Mutations in a minibinder modelled against the ADP-ribose pyrophosphatase YjhB

The binder covers a largely nonpolar surface of YjhB, a NUDIX family enzyme from Hyphomicrobiales. Two helical segments supply most of this surface, with alanines and isoleucines beside a phenylalanine, a valine and a glutamate, and a loop borders it. All structures here are computed, and the effect of each mutation is inferred from how a predicted interface scores, without any measurement.

Target sequence: MTKPGTSSERPATDPVDGASVVLLKRTAVLLVRRNKPPFSAIWSFPGGHVEPGETPEAAARRELMEETGLSAGPLVSLGRHETGGTPSKHLEVFTCHYASGEPVAGDDVDRALFVPFEEVGGLPLTPGAIAFIAKAIAAGAAHKEDGACALASS

Starting binder, 67 residues: QSEEEIEKLLKKLQEKFKDFFKNGGDFDFDDILGFLMNKIDKFSSEISQRLIIAFLKFIAKYYKKNQ

Binder helix 3 initially lays Q49, I52, I53, F55, L56 and I59 across the nonpolar patch. Its K57 and K64 meet target E118, and its Y63 reaches target R26 and T27. From helix 2, L33 and M37 touch target A138 and A134. Each variant is compared with the parent, the best design up to that point, and mutations always refer to the binder.

F29R scores about level with the parent. Neither side chain at this helix 2 position holds a steady contact with the target, so the new charge has no evident partner. The binder shifts and its M37 leaves target A134. The mutation is not kept.

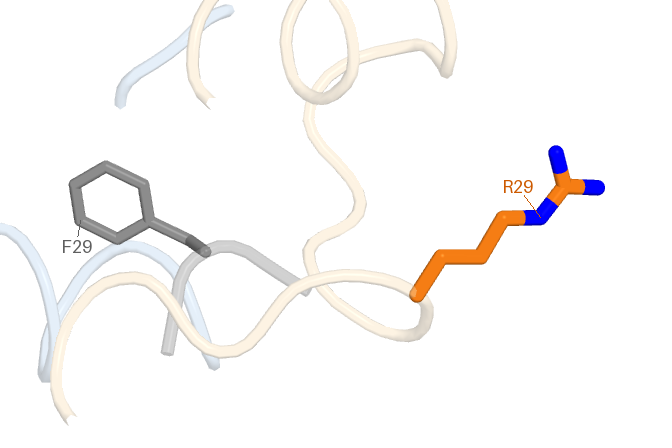
F29R, with the old binder laid onto the new pose and no target residue near enough to draw; close-ups show old side chains in gray, new ones in orange and target residues in blue. Each close-up shows one of several predicted models, with close polar atoms joined by dashes; the text follows the consensus of the predictions, so the two can differ.

With F20A and F29M together, the modelled interface improves. Position 20, in helix 1, has no steady target contact before or after, while the flexible M29 just grazes target A141 and C149. Such light contact explains little, and the gain cannot be assigned to either mutation. Both enter the parent.

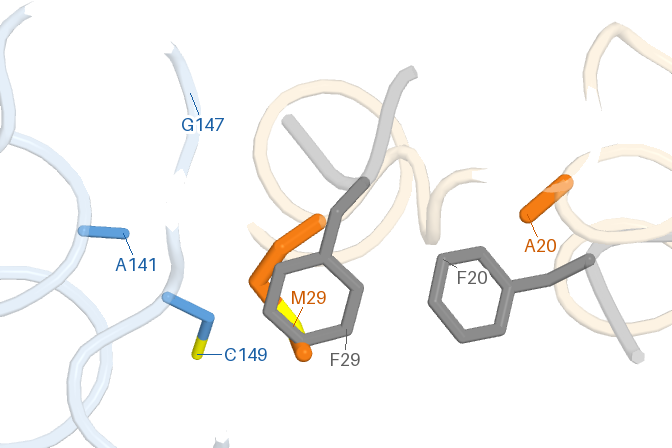
F29M and F20A, with target A141, G147 and C149.

L56K scores far below the parent. The leucine sits in the middle of helix 3, against target F117, V120, I130 and I133, and with lysine the binder can no longer be placed with confidence. Burying a charge among these nonpolar side chains is probably costly.

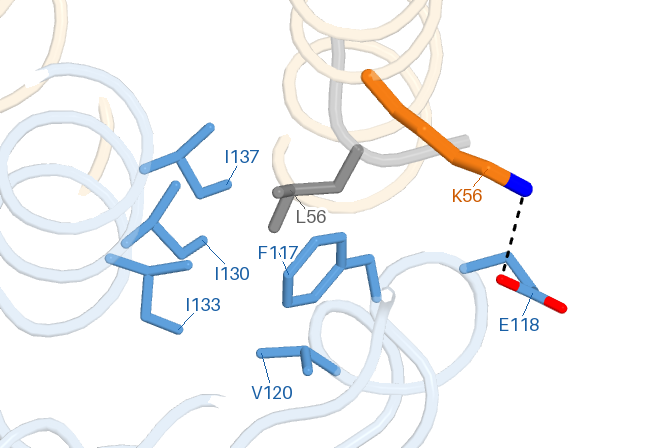
L56K, with target F117, E118, V120, I130, I133 and I137.

Predicted affinity falls with M37A and L56M. Alanine gives up the contacts of M37 with target A134 and K135. Methionine at 56 keeps target F117, V120 and I133 but loses I130, and binder I52 also parts from target A131. Thinner packing at either position could account for the decline.

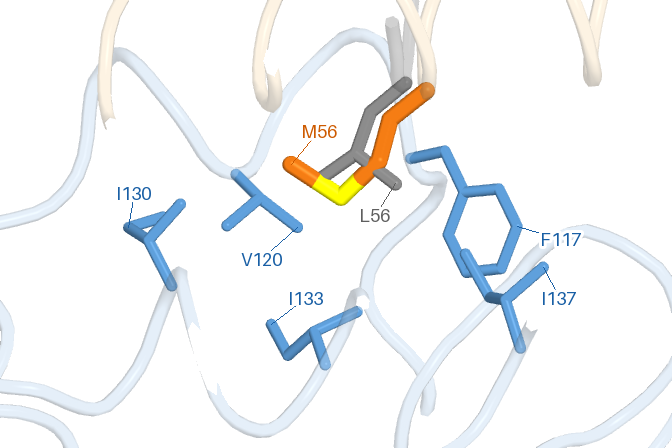
L56M, with target F117, V120, I130, I133 and I137.

The F55H variant is expected to be a much weaker binder. The parent's phenylalanine, on helix 3, rests against target I137, whereas the histidine variant has no reliable pose. A smaller, more polar ring is likely a poor partner for isoleucine.

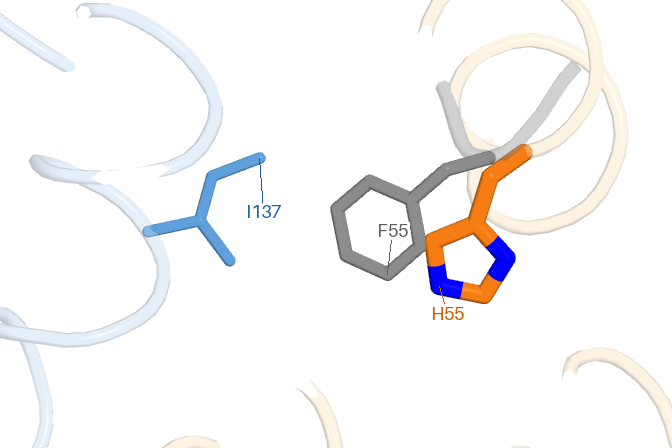
F55H, with target I137.

I52S with Y63H leaves the score essentially unchanged. In helix 3, serine retains target I130 but gives up A131 and A134, and histidine retains target T27 but gives up L151. Binder L56 also loses target I130, while binder D41 gains a salt bridge to target K135. That charge pair may offset the lost packing, but the parent stays as it is.

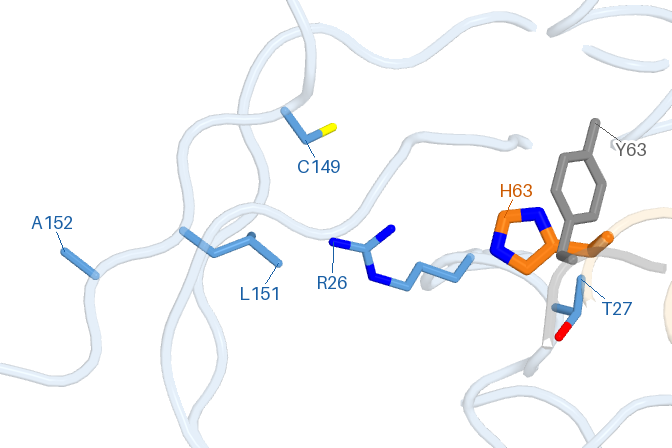
Y63H, with target R26, T27, C149, L151 and A152.

On introducing L56F, the modelled interface deteriorates sharply. No confident arrangement replaces the one in which leucine meets target F117, V120, I130 and I133. Phenylalanine is also nonpolar, so the difficulty is probably the size and shape of its rigid ring.

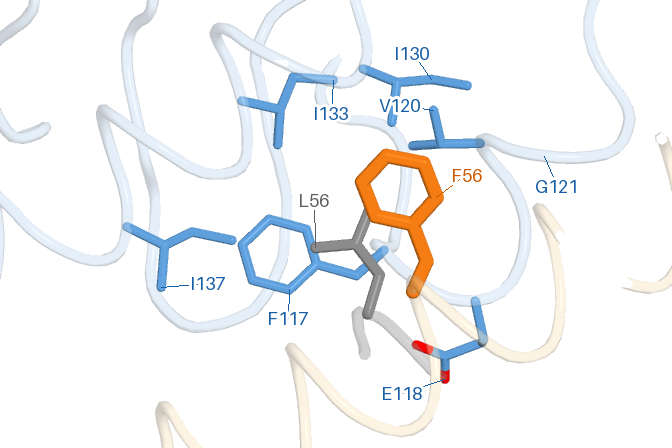
L56F, with target F117, E118, V120, G121, I130, I133 and I137.

The combination of M29Q and A60M is far inferior by the score. In the parent, M29 only brushes target A141 and C149, and A60 of helix 3 lies against target E118. The variant's pose is too uncertain to interpret. Methionine may crowd the space that alanine occupies, or glutamine may be too polar for its surroundings, and the two effects cannot be separated.

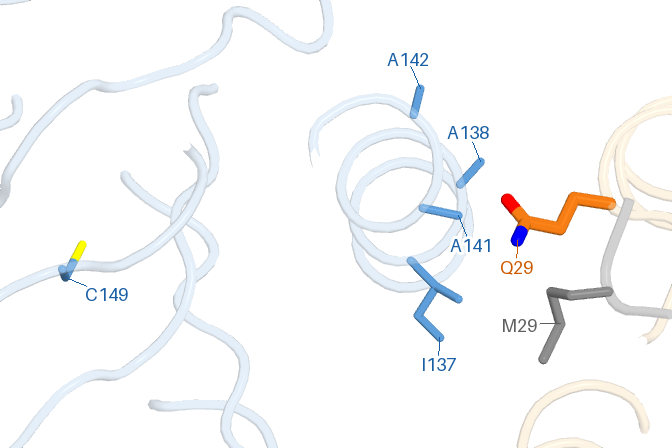
M29Q, with target I137, A138, A141, A142 and C149.

L33V produces no appreciable change in predicted affinity. The shorter valine keeps target A138 and lets go of I137, suggesting that this parent depends little on the extra reach of leucine. The parent retains L33.

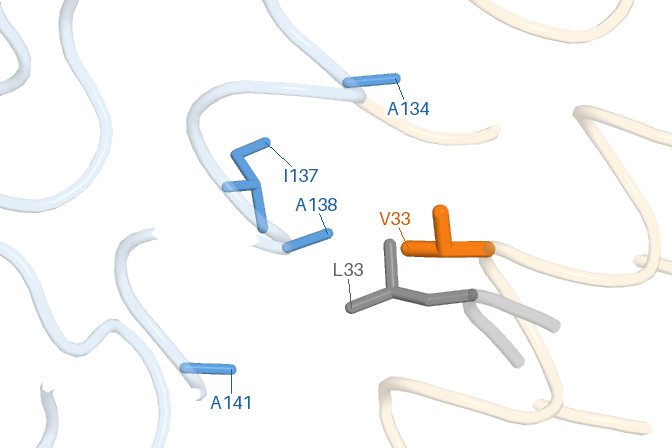
L33V, with target A134, I137, A138 and A141.

L56W paired with Y63F scores far below the parent. With no dependable pose, neither the nonpolar cluster around position 56 nor the contacts of Y63 with target T27 and L151 can be traced. Tryptophan is bulkier still than phenylalanine, which makes crowding plausible, although removing the tyrosine hydroxyl may contribute.

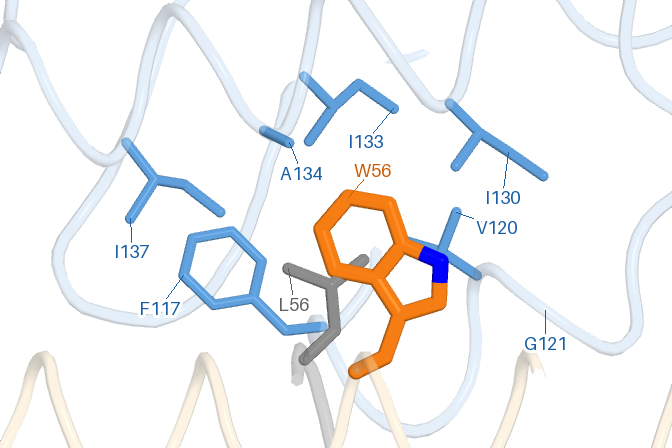
L56W, with target F117, V120, G121, I130, I133, A134 and I137.

Predicted affinity falls steeply for F55V with Y63L. Valine no longer reaches target I137, leucine keeps target T27 without L151, and binder L56 loses target I130. Together with F55H, this suggests that position 55 needs both size and nonpolar character, though the change at 63 may share responsibility.

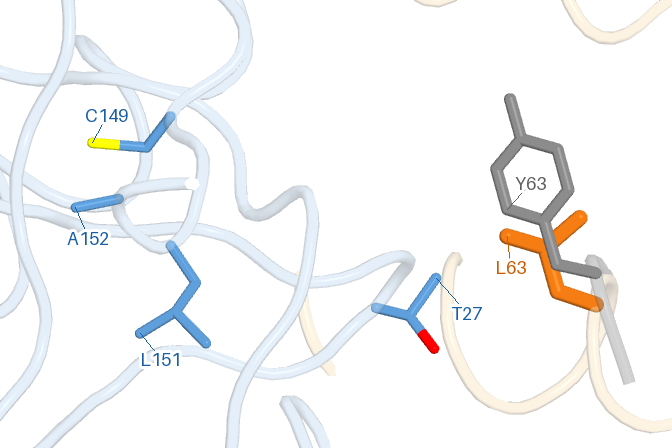
Y63L, with target T27, C149, L151 and A152.

The variant carrying L36A and Y63T is inferior by the score. Alanine removes a faint contact between helix 2 and target A134, and threonine touches target T27 but not L151. The binder also moves, separating its F55 from target I137 and its L56 from target V120 and I130. Loosening these central contacts may matter more than the local losses.

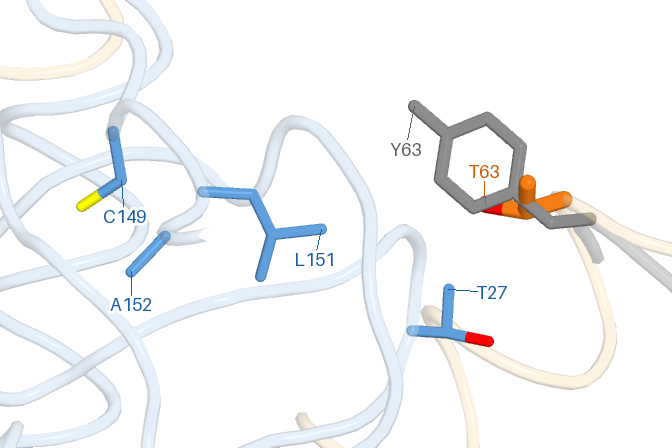
Y63T, with target T27, C149, L151 and A152.

D30R is expected to be a stronger binder. Aspartate at this helix 2 position only skims target A141, whereas arginine donates a hydrogen bond to the backbone of target E145. Its length, and perhaps the removal of a negative charge near an acidic stretch of the target, may explain the gain. D30R joins the parent.

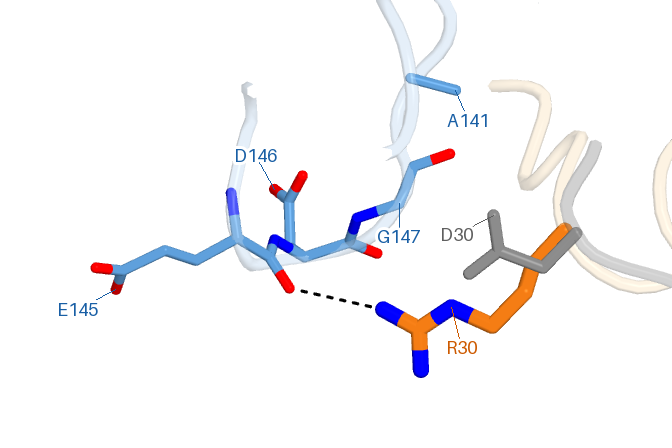
D30R, with target A141, E145, D146 and G147.

F17V combined with L33V scores far above the parent. Position 17, in helix 1, makes no steady target contact with either side chain, while V33 adds target A134 to A138. Elsewhere on helix 2, M29 gains target I137, R30 gains A138 and M37 gains A131. The smaller side chains may let this helix settle more closely. Because L33V alone was neutral in an earlier parent, the gain could reflect F17V, the pairing, or the presence of R30. Both mutations are carried forward.

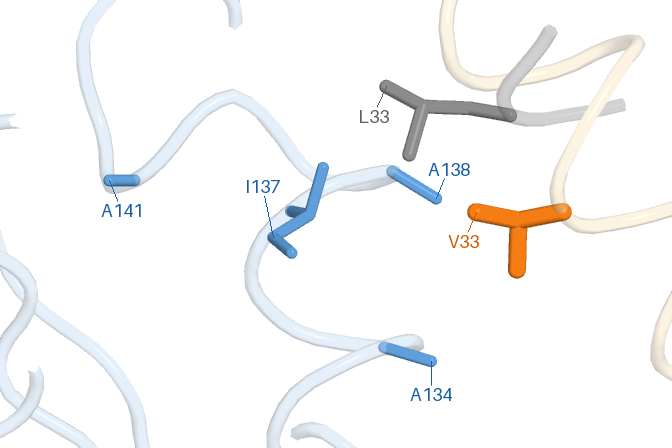
L33V, with target A134, I137, A138 and A141.

After R30M, the score holds roughly steady. Arginine in this parent lies against target A138, methionine meets A142 instead, and binder D26 picks up target A141. A long side chain thus seems adequate here without a positive charge. The parent keeps R30.

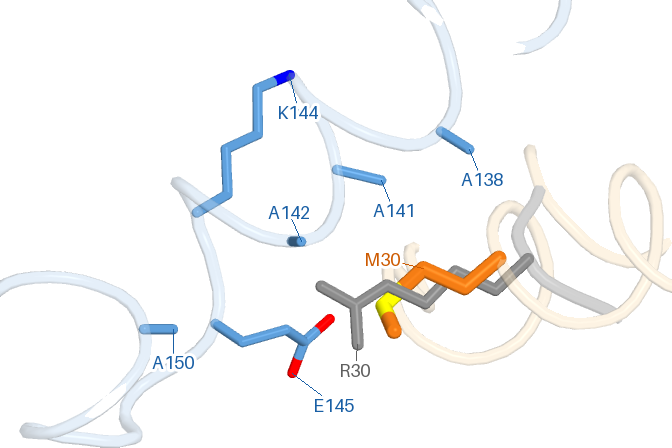
R30M, with target A138, A141, A142, K144, E145 and A150.

With M37K and L56F, the modelled interface deteriorates severely. The parent has M37 on target A131 and L56 within its nonpolar cluster, but the variant lacks a credible pose. L56F alone had a similar effect in an earlier parent, so little can be concluded about lysine at 37.

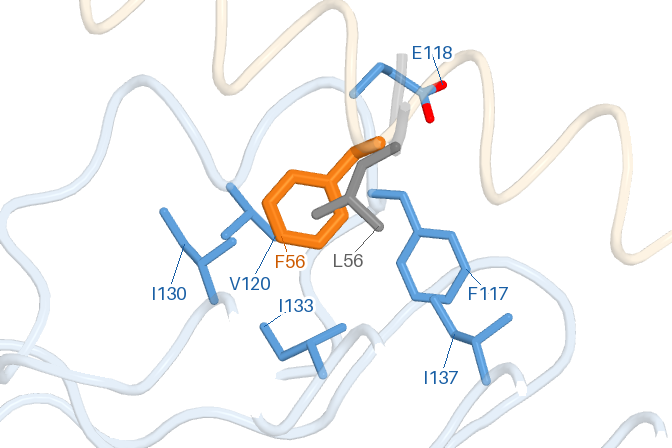
L56F, with target F117, E118, V120, I130, I133 and I137.

The best design overall carries F17V, F20A, F29M, D30R and L33V. It scores far above the starting binder, and its interface is predicted with confidence.

Final binder: QSEEEIEKLLKKLQEKVKDAFKNGGDFDMRDIVGFLMNKIDKFSSEISQRLIIAFLKFIAKYYKKNQ

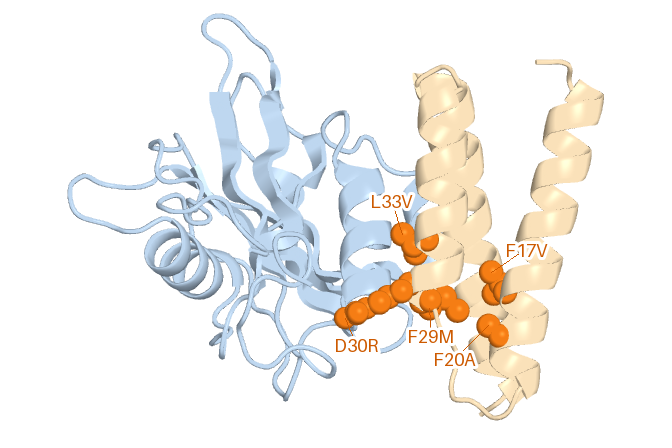
The final complex, with the target in pale blue, the binder in pale orange and side chains that differ from the start as orange spheres.

The predictions favor a closely fitted nonpolar core on binder helix 3: leucine at 56 against target F117, V120, I130 and I133, and phenylalanine at 55 against target A134 and I137. Binder Q49, I52, I53 and I59 surround this core, K57 meets target E118, and Y63 covers target R26 and T27. Serine at 52 and histidine at 63 are tolerated as a pair, without benefit. Along helix 2, the favored design has methionines at 29 and 37, a compact valine at 33 facing target A134 and A138, and a long side chain at 30, either arginine or methionine. It also has smaller residues at 17 and 20, away from the interface, whose separate contributions are unknown. The predictions argue most clearly against charge or aromatic bulk at 56 and a polar ring at 55. Shortening 55, 36 or 37 and enlarging 60 also appear unfavorable, although those changes occur only alongside other mutations.